# Changing a minibinder against a ParB/Sulfiredoxin domain-containing protein

The target was a ParB/Sulfiredoxin domain-containing protein from Bacillota.

Target sequence: MSQKKNPDYSLKDLQPSQFYISQAKLSNIQAWFHKDDLSNFKPLPVKVLDGIPILTDGHTRAVAAILAGLESVPLVYEEDELDWNLYRYCVEQCNQKGIHSPYDLVDRVISAHEYEEKWIGWCNQVHSKLQQNQK

Starting binder sequence: MKSVEERIRELEEKYGAEEILSADGRYFLAKARDKSLSEEERREYLALYRIEALQRAIFYRGNR

Here is the predicted structure of the unmutated complex.
């Protein structure tokens, strides 16, 4: 019924929801990324939470775009039902760490091993604690 | 309490891997299944897919 309009934000205005970028994923994306031809660039998913447009995914593609010199990329509103309370918590953690846009992630590229431990492991611990405390 | 790995298995059993994934996860899974690539290349994509699946399972809440 309502027309779906794509988000219209610059990369600098998008709030990340994660603290790290995997070097392995970044290297893989850079192998196919073409800054002059975004026809194969899957739009980045955005969710507006409490008035703030956040990236729910695609942080590595955002960093790849920044490293290639782009200021904007195609965006789409997130359509999946994700754990919005967990996303709000992650955004709070980003803010506390000084992470306010994907530009702040450029210096946070880490090895695949560190990514699994420091990001995935952290997320798993937080998720498990929230489930325990709710029961 | 369910682990993230246990939740991944449950979601994949119910919906299939590609249904719960984000765009990057779907790309990596498709490449991991691409028989025109070498076994080594497919294993690397499978590793990338695994990480995407783990992260998605943590944040996925839907009732698909």
């Amino acid at each position: 019924m309502s027309q779906k309009k794509n988000p219209d934000y610059s990369l600098k205005d998008l709030q990340p929801s994660q603290f790290y970028i995997s070097q392995a994923k970044l290297s893989n994306i850079q192998a196919w990324f073409h800054k002059d031809d975004l026809s194969n660039f899957k739009p980045l998913p955005v969710k507006v939470l409490d008035g703030i447009p956040i990236l729910t995914d695609g942080h590595t593609r955002a960093v790849a775009a920044i490293l290639a010199g782009l200021e904007s990329v195609p965006l789409v509103y997130e359509e999946d039902e994700l754990d919005w309370n967990l996303y709000r918590y992650c955004v709070e953690q980003c803010n506390q760490k000084g992470i306010h846009s994907p530009y702040d992630l450029v210096d946070r590229v880490i090895s695949a091993h560190e990514y699994e431990e420091k990001w995935i492991g952290w997320c798993n611990q937080v998720h498990s604690k929230l489930q325990q405390n709710q029961k | 309490m369910k682990s993230v790995e246990e939740r991944i298995r449950e979601l994949e059993e119910k919906y299939g891997a590609e249904e719960i994934l984000s765009a990057d996860g779907r790309y990596f899974l498709a490449k991991a299944r691409d028989k025109s690539l070498s076994e080594e290349e497919r294993r690397e994509y499978l590793a990338l897919y695994r990480i995407e699946a783990l992260q998605r399972a943590i944040f996925y809440r839907g009732n698909r």

Every structure and outcome here was computed, and no binding was measured in the laboratory.

## The third helix and its neighbours

Round 1 made two changes to the binder, K31Q and I51T. K31, in the second helix, had no lasting contact with the target, while I51, in the third, lay against target Y115, E116 and I120. Predicted binding improved, and this variant became the current lead. Q31 stayed out of contact, and T51 kept only Y115. A smaller, more polar side chain may have suited a spot beside the charged E116, but we cannot divide the credit between the changes.

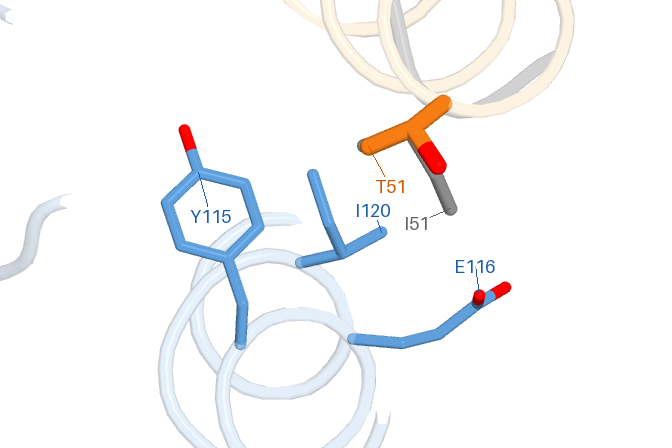
I51T beside target Y115, E116 and I120, with the old side chain gray, the new one orange and the target's residues blue. Throughout, dashed lines are the polar contacts of just the one model drawn; the description keeps to bonds found in a majority of the models.

Round 2 brought Y45V and F59I, both in the third helix. Y45 had hydrogen-bonded to target N28. F59 had nestled among target L86, Y87, C90, W119 and C123, its backbone bonded to that of D83. The pair came out far behind in the prediction, with no dependable docking position. Valine cannot offer tyrosine's hydroxyl, nor isoleucine a broad ring, and either loss could have mattered.

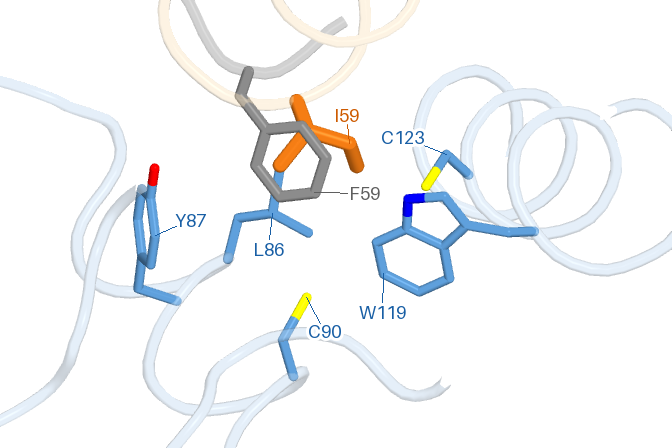
F59I with target L86, Y87, C90, W119 and C123.

In round 3, F59S was paired with R61M. While F59 occupied its largely hydrophobic pocket, R61, in the binder's tail, touched target E81 and L82 and made a backbone hydrogen bond to E81. Predicted binding was sharply reduced. S59 kept the D83 bond and hydrogen-bonded to Y87 but lost the rest of the pocket, and M61 moved to target H127. A new polar bond was probably poor payment for so much buried surface.

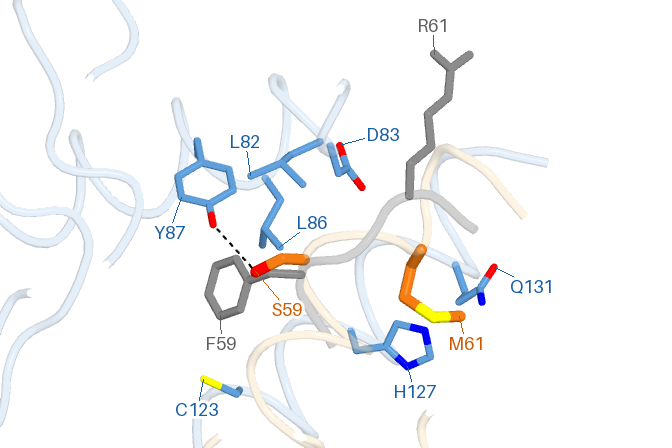
F59S and R61M with target L82, D83, L86, Y87, C123, H127 and Q131.

Round 4 changed two tyrosines, through Y27I and Y60H. Y27, in the second helix, had rested on target W32, and Y60, in the tail, on target D80 and L82. The prediction put this variant far behind the current lead. I27 only grazed W32, H60 kept just L82, and binder D24 lost its salt bridge to target K25. The smaller side chains may have covered too little at both sites.

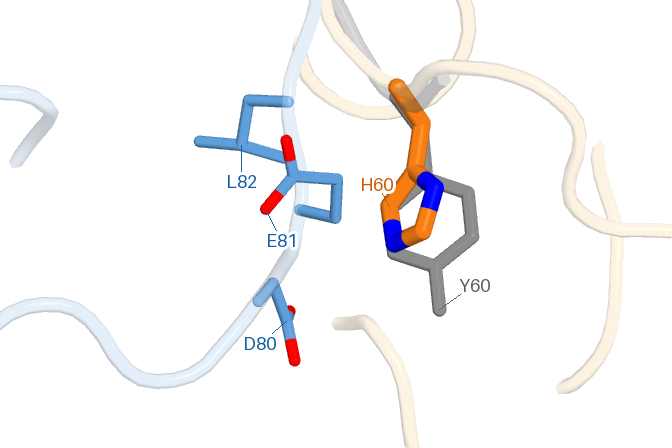
Y60H near target D80, E81 and L82.

Round 5 trimmed the third helix with L48A and I58V. L48 had spanned target A24, K25 and N28, and I58 had met target C123, N124 and H127. Predicted binding dropped steeply. A48 reached only K25, and V58 lost N124. Binder T51 gained a hydrogen bond to K25, but binder D24 lost its salt bridge there. Shortening both side chains likely loosened the fit.

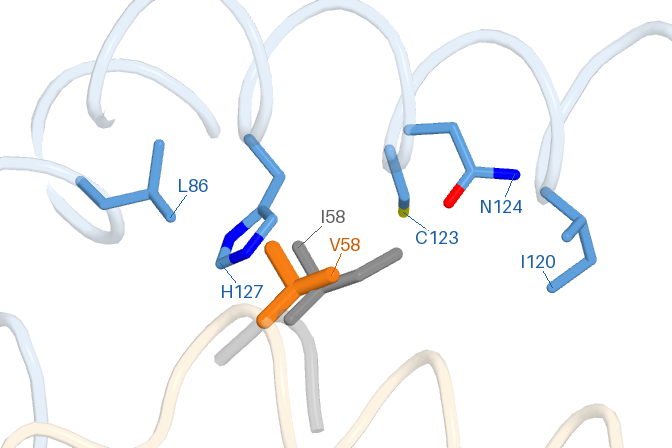
I58V among target L86, I120, C123, N124 and H127.

For round 6, the changes were Q55L and F59V. Q55 had hydrogen-bonded to target Q18 and Y115 and touched I120, one helical turn from F59 in its pocket. This variant came out far behind, and the prediction could not place it reliably. Leucine has no side-chain group for those bonds, and valine is much smaller than phenylalanine, so both adjoining sites may have suffered.

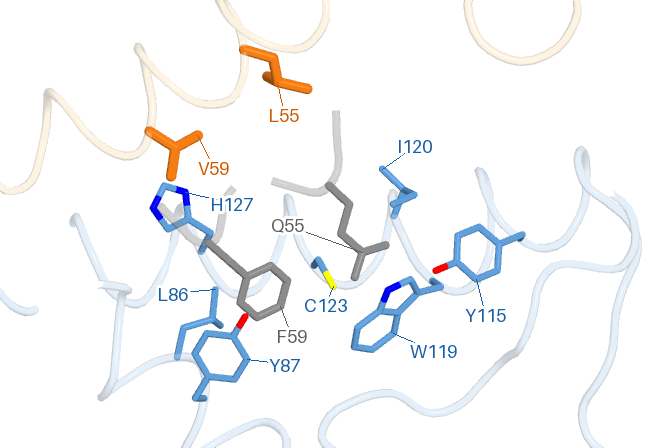
F59V and Q55L, overlaid on the earlier design's pose, with target L86, Y87, Y115, W119, I120, C123 and H127.

Round 7 introduced larger side chains, L48F and Y60W. L48 had covered target A24, K25 and N28, and Y60 had touched target D80 and L82. Predicted binding was reduced, though less than in round 6. F48 kept leucine's partners, W60 lost L82, and the salt bridge from binder D24 to K25 disappeared. With smaller replacements also trailing, these positions seemed to depend on shape more than on sheer bulk.

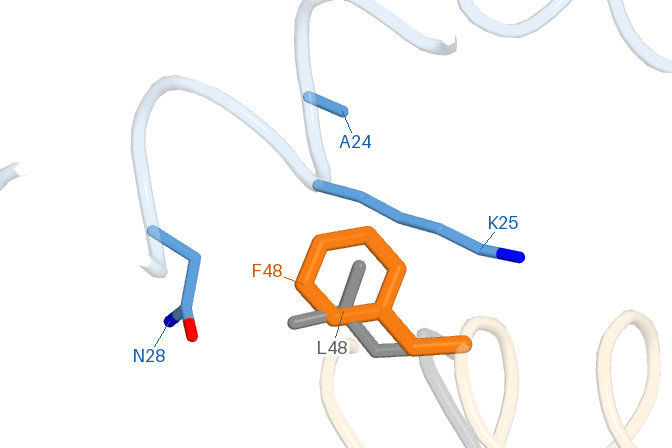
L48F against target A24, K25 and N28.

Round 8 combined I58Y with F59I. The old I58 had lain along target C123, N124 and H127, next to F59 in its pocket. The result was a large reduction in predicted binding. Y58 kept its predecessor's partners and added a hydrogen bond to N124. I59 held the D83 backbone bond but otherwise touched only target L82 and Y87. A ring next door apparently could not stand in for one inside the pocket.

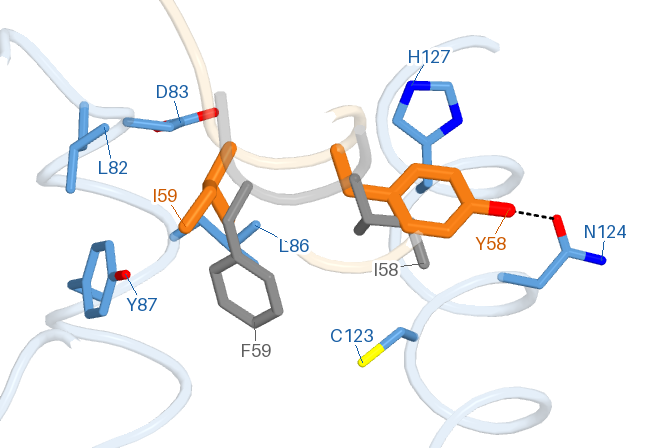
F59I and I58Y with target L82, D83, L86, Y87, C123, N124 and H127.

Round 9 tried F59M and R61I, replacing the pocket's ring and the arginine that lay along target E81 and L82. In the prediction, the pair finished far behind. M59 reached only target L86 and Y87, I61 just brushed target H127, and the backbone bonds to D83 and E81 were both gone. Being hydrophobic was perhaps not enough at position 59, although the displaced tail could also explain the loss.

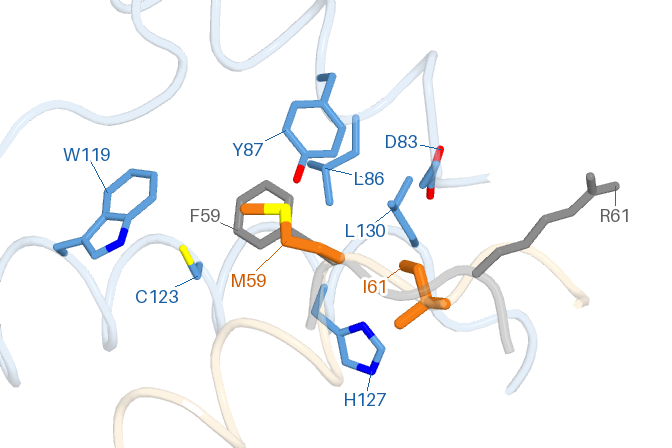
F59M and R61I with target D83, L86, Y87, W119, C123, H127 and L130.

## The second helix and the surface around target K25

Round 10 made F28N and N63S. Binder F28 had leaned on target K25, while N63, in the tail, had no persistent partner. Predicted binding was greatly reduced, and no convincing arrangement of the complex emerged. A ring can shelter the hydrocarbon stem of a lysine, which a short amide does poorly. That made F28N the likelier cause, though it was not tested alone.

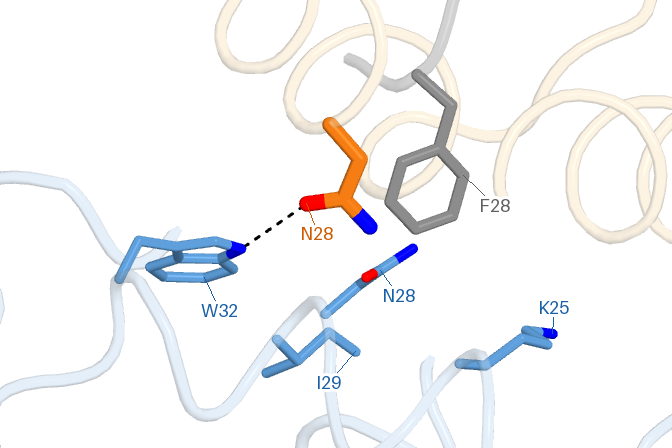
F28N near target K25, N28, I29 and W32.

In round 11 came Y27F and R56H. Y27 had rested on target W32, and R56, in the third helix, had formed a salt bridge with target D80. The variant fell far behind in the prediction. F27 still met W32, but H56 found no regular partner, and binder S22 lost its hydrogen bond to target D57. Histidine is shorter than arginine and mostly uncharged, so the missing salt bridge was a plausible reason.

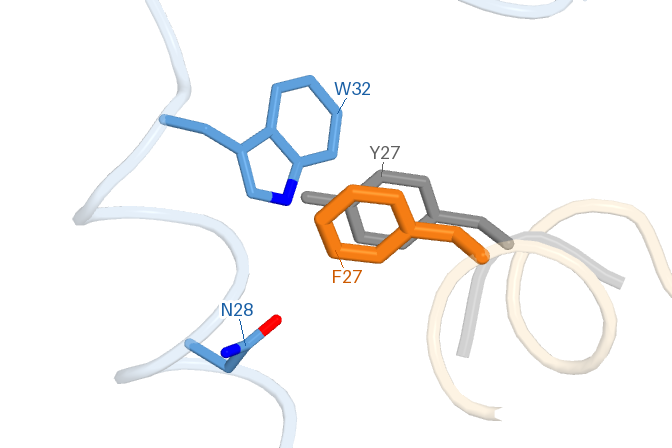
Y27F beside target N28 and W32.

Round 12 paired F28Q with Y45W. Binder F28 had covered target K25, and Y45 had touched and hydrogen-bonded to target N28. Predicted binding was much reduced. Q28 shifted to target N28, where W45 also sat, without tyrosine's hydrogen bond. Binder D24 lost its salt bridge to K25, and binder S22 its bond to D57. As in round 10, an amide seemed a poor substitute for the ring, though the tryptophan may have contributed.

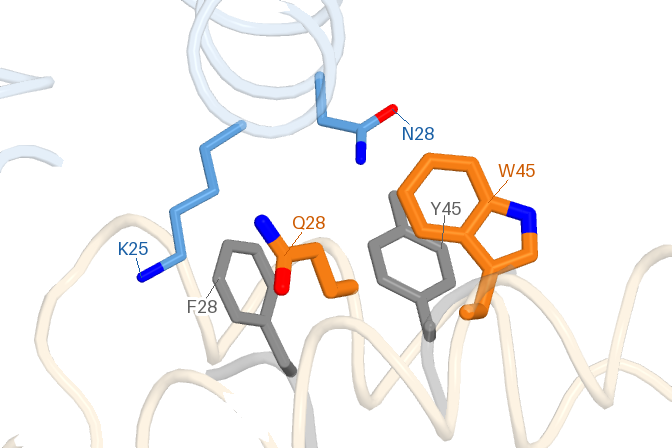
F28Q and Y45W with target K25 and N28.

Round 13 tested Y27M and E52R. Y27 had contacted target W32, while E52, in the third helix, had made a salt bridge to target K25 and sat near the like-charged target D57. The prediction placed this variant far behind and left its position uncertain. Arginine might have suited D57, but it would have set a positive charge against K25, while methionine removed the ring beside W32.

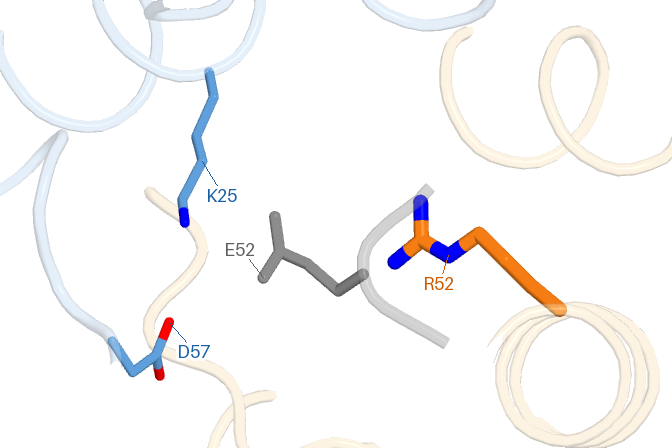
E52R, overlaid on the earlier design's pose, with target K25 and D57.

## The third helix, the tail and the supporting fold

Round 14 made two chemically conservative changes, E52D and F59Y. E52 had paired with target K25, and F59 had filled the pocket lined by target L86, Y87, C90, W119 and C123. Predicted binding fell heavily, with no trustworthy model of the complex. Aspartate keeps the charge but may have lacked the reach, and tyrosine keeps the ring but adds a hydroxyl that the pocket may not have accommodated.

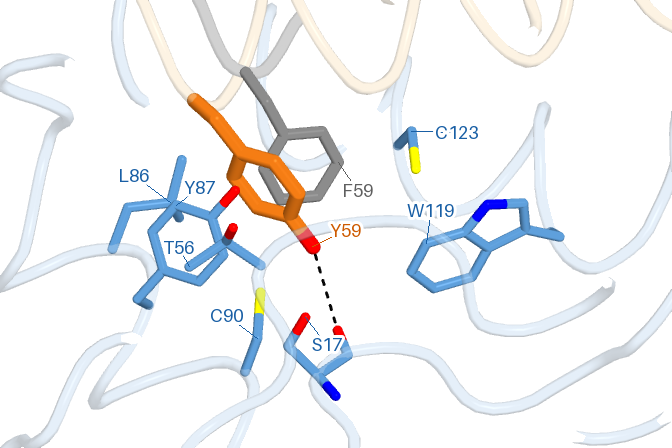
F59Y with target S17, T56, L86, Y87, C90, W119 and C123.

Round 15 combined E52Q and I58D. E52 had supplied a negative charge to target K25, and I58 a nonpolar surface to target C123, N124 and H127. This pair came out far behind in the prediction, without a settled binding position. Glutamine cannot make the salt bridge, and burying an aspartate is usually costly. Together, the replacements at 52 suggested that both charge and length mattered, although none was tried alone.

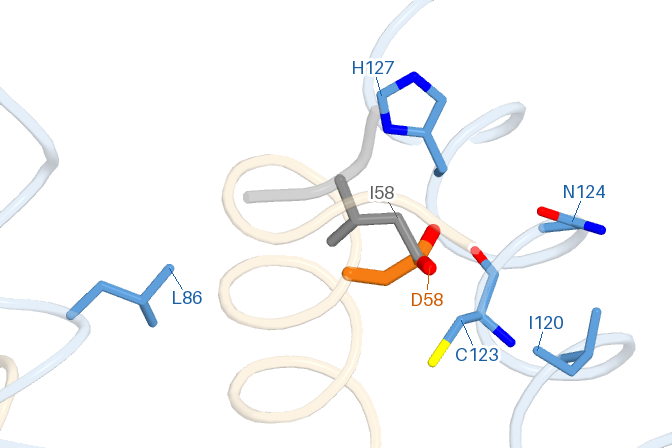
I58D among target L86, I120, C123, N124 and H127.

Round 16 brought R56Q and N63V. R56 had been paired with target D80, and N63 had made no lasting contact. Predicted binding was strongly reduced. Q56 had no stable partner, V63 only skimmed target E81, and binder R61 lost its contact and backbone bond with E81. As in round 11, removing the positive charge beside this acidic loop was a likely cost, perhaps compounded by the shifted tail.

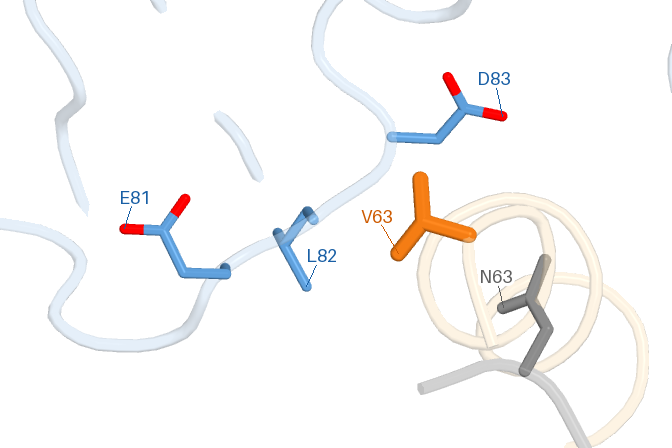
N63V, with the old binder overlaid on the new pose, near target E81, L82 and D83.

Round 17 made E12D in the first helix and A53V in the third. Neither old residue had kept steady contact with the target. The variant came out ahead in the prediction and became the current lead. Neither new residue engaged the target either, and binder L54 lost its contact with target I120. The contacts did not explain the gain, and an effect on the binder's own fold was only a possibility.

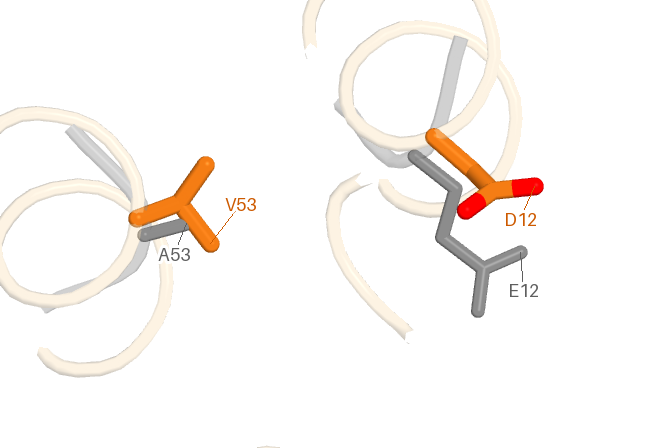
E12D and A53V, with no target residue close enough to be drawn.

## What the predictions favored

The best design overall came from round 17 and carried E12D, K31Q, I51T and A53V. Its interface was modelled with confidence, and its predicted binding was greatly improved over the start.

Final binder sequence: MKSVEERIRELDEKYGAEEILSADGRYFLAQARDKSLSEEERREYLALYRTEVLQRAIFYRGNR

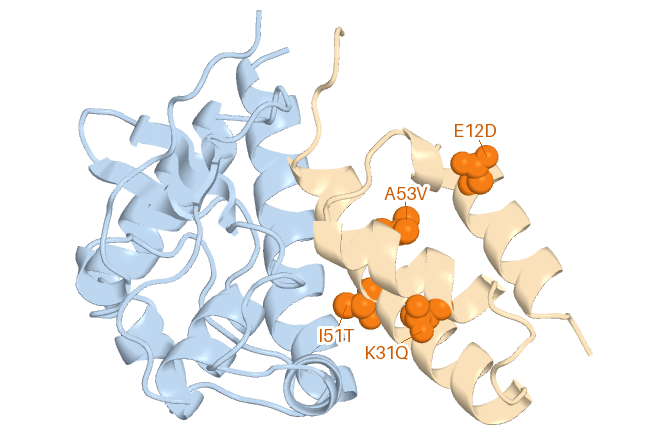
The whole final complex, with the target pale blue, the binder pale orange and the side chains that differ from the start as orange spheres.

So what did this target want? Because changes came in pairs, each preference was an inference. The predictions favored a phenylalanine at binder position 59, against target L86, Y87, C90 and C123, with its backbone bonded to D83. Around it they favored a medium-sized hydrophobe, I58, against target C123, N124 and H127, and an amide, Q55, bonding to target Q18, Y115 and W119. A small T51 sufficed beside target Y115.

On the other side, they favored surrounding target K25 with nonpolar surface from binder F28 and L48 and negative charge from binder D24 and E52. Tyrosines suited binder positions 27, 45 and 60, meeting target W32, N28 and the D80 loop respectively. Binder R50 and R56 supplied positive charge to target E116 and D80, and binder S22 a hydroxyl to target D57.

The things to avoid, on these predictions, were replacing F59 even with a close relative, making positions 28 or 58 polar, resizing L48, shortening E52, and giving up the charge at 52 or 56. The predictions favored keeping those anchors intact while varying positions at or beyond the edge of the interface.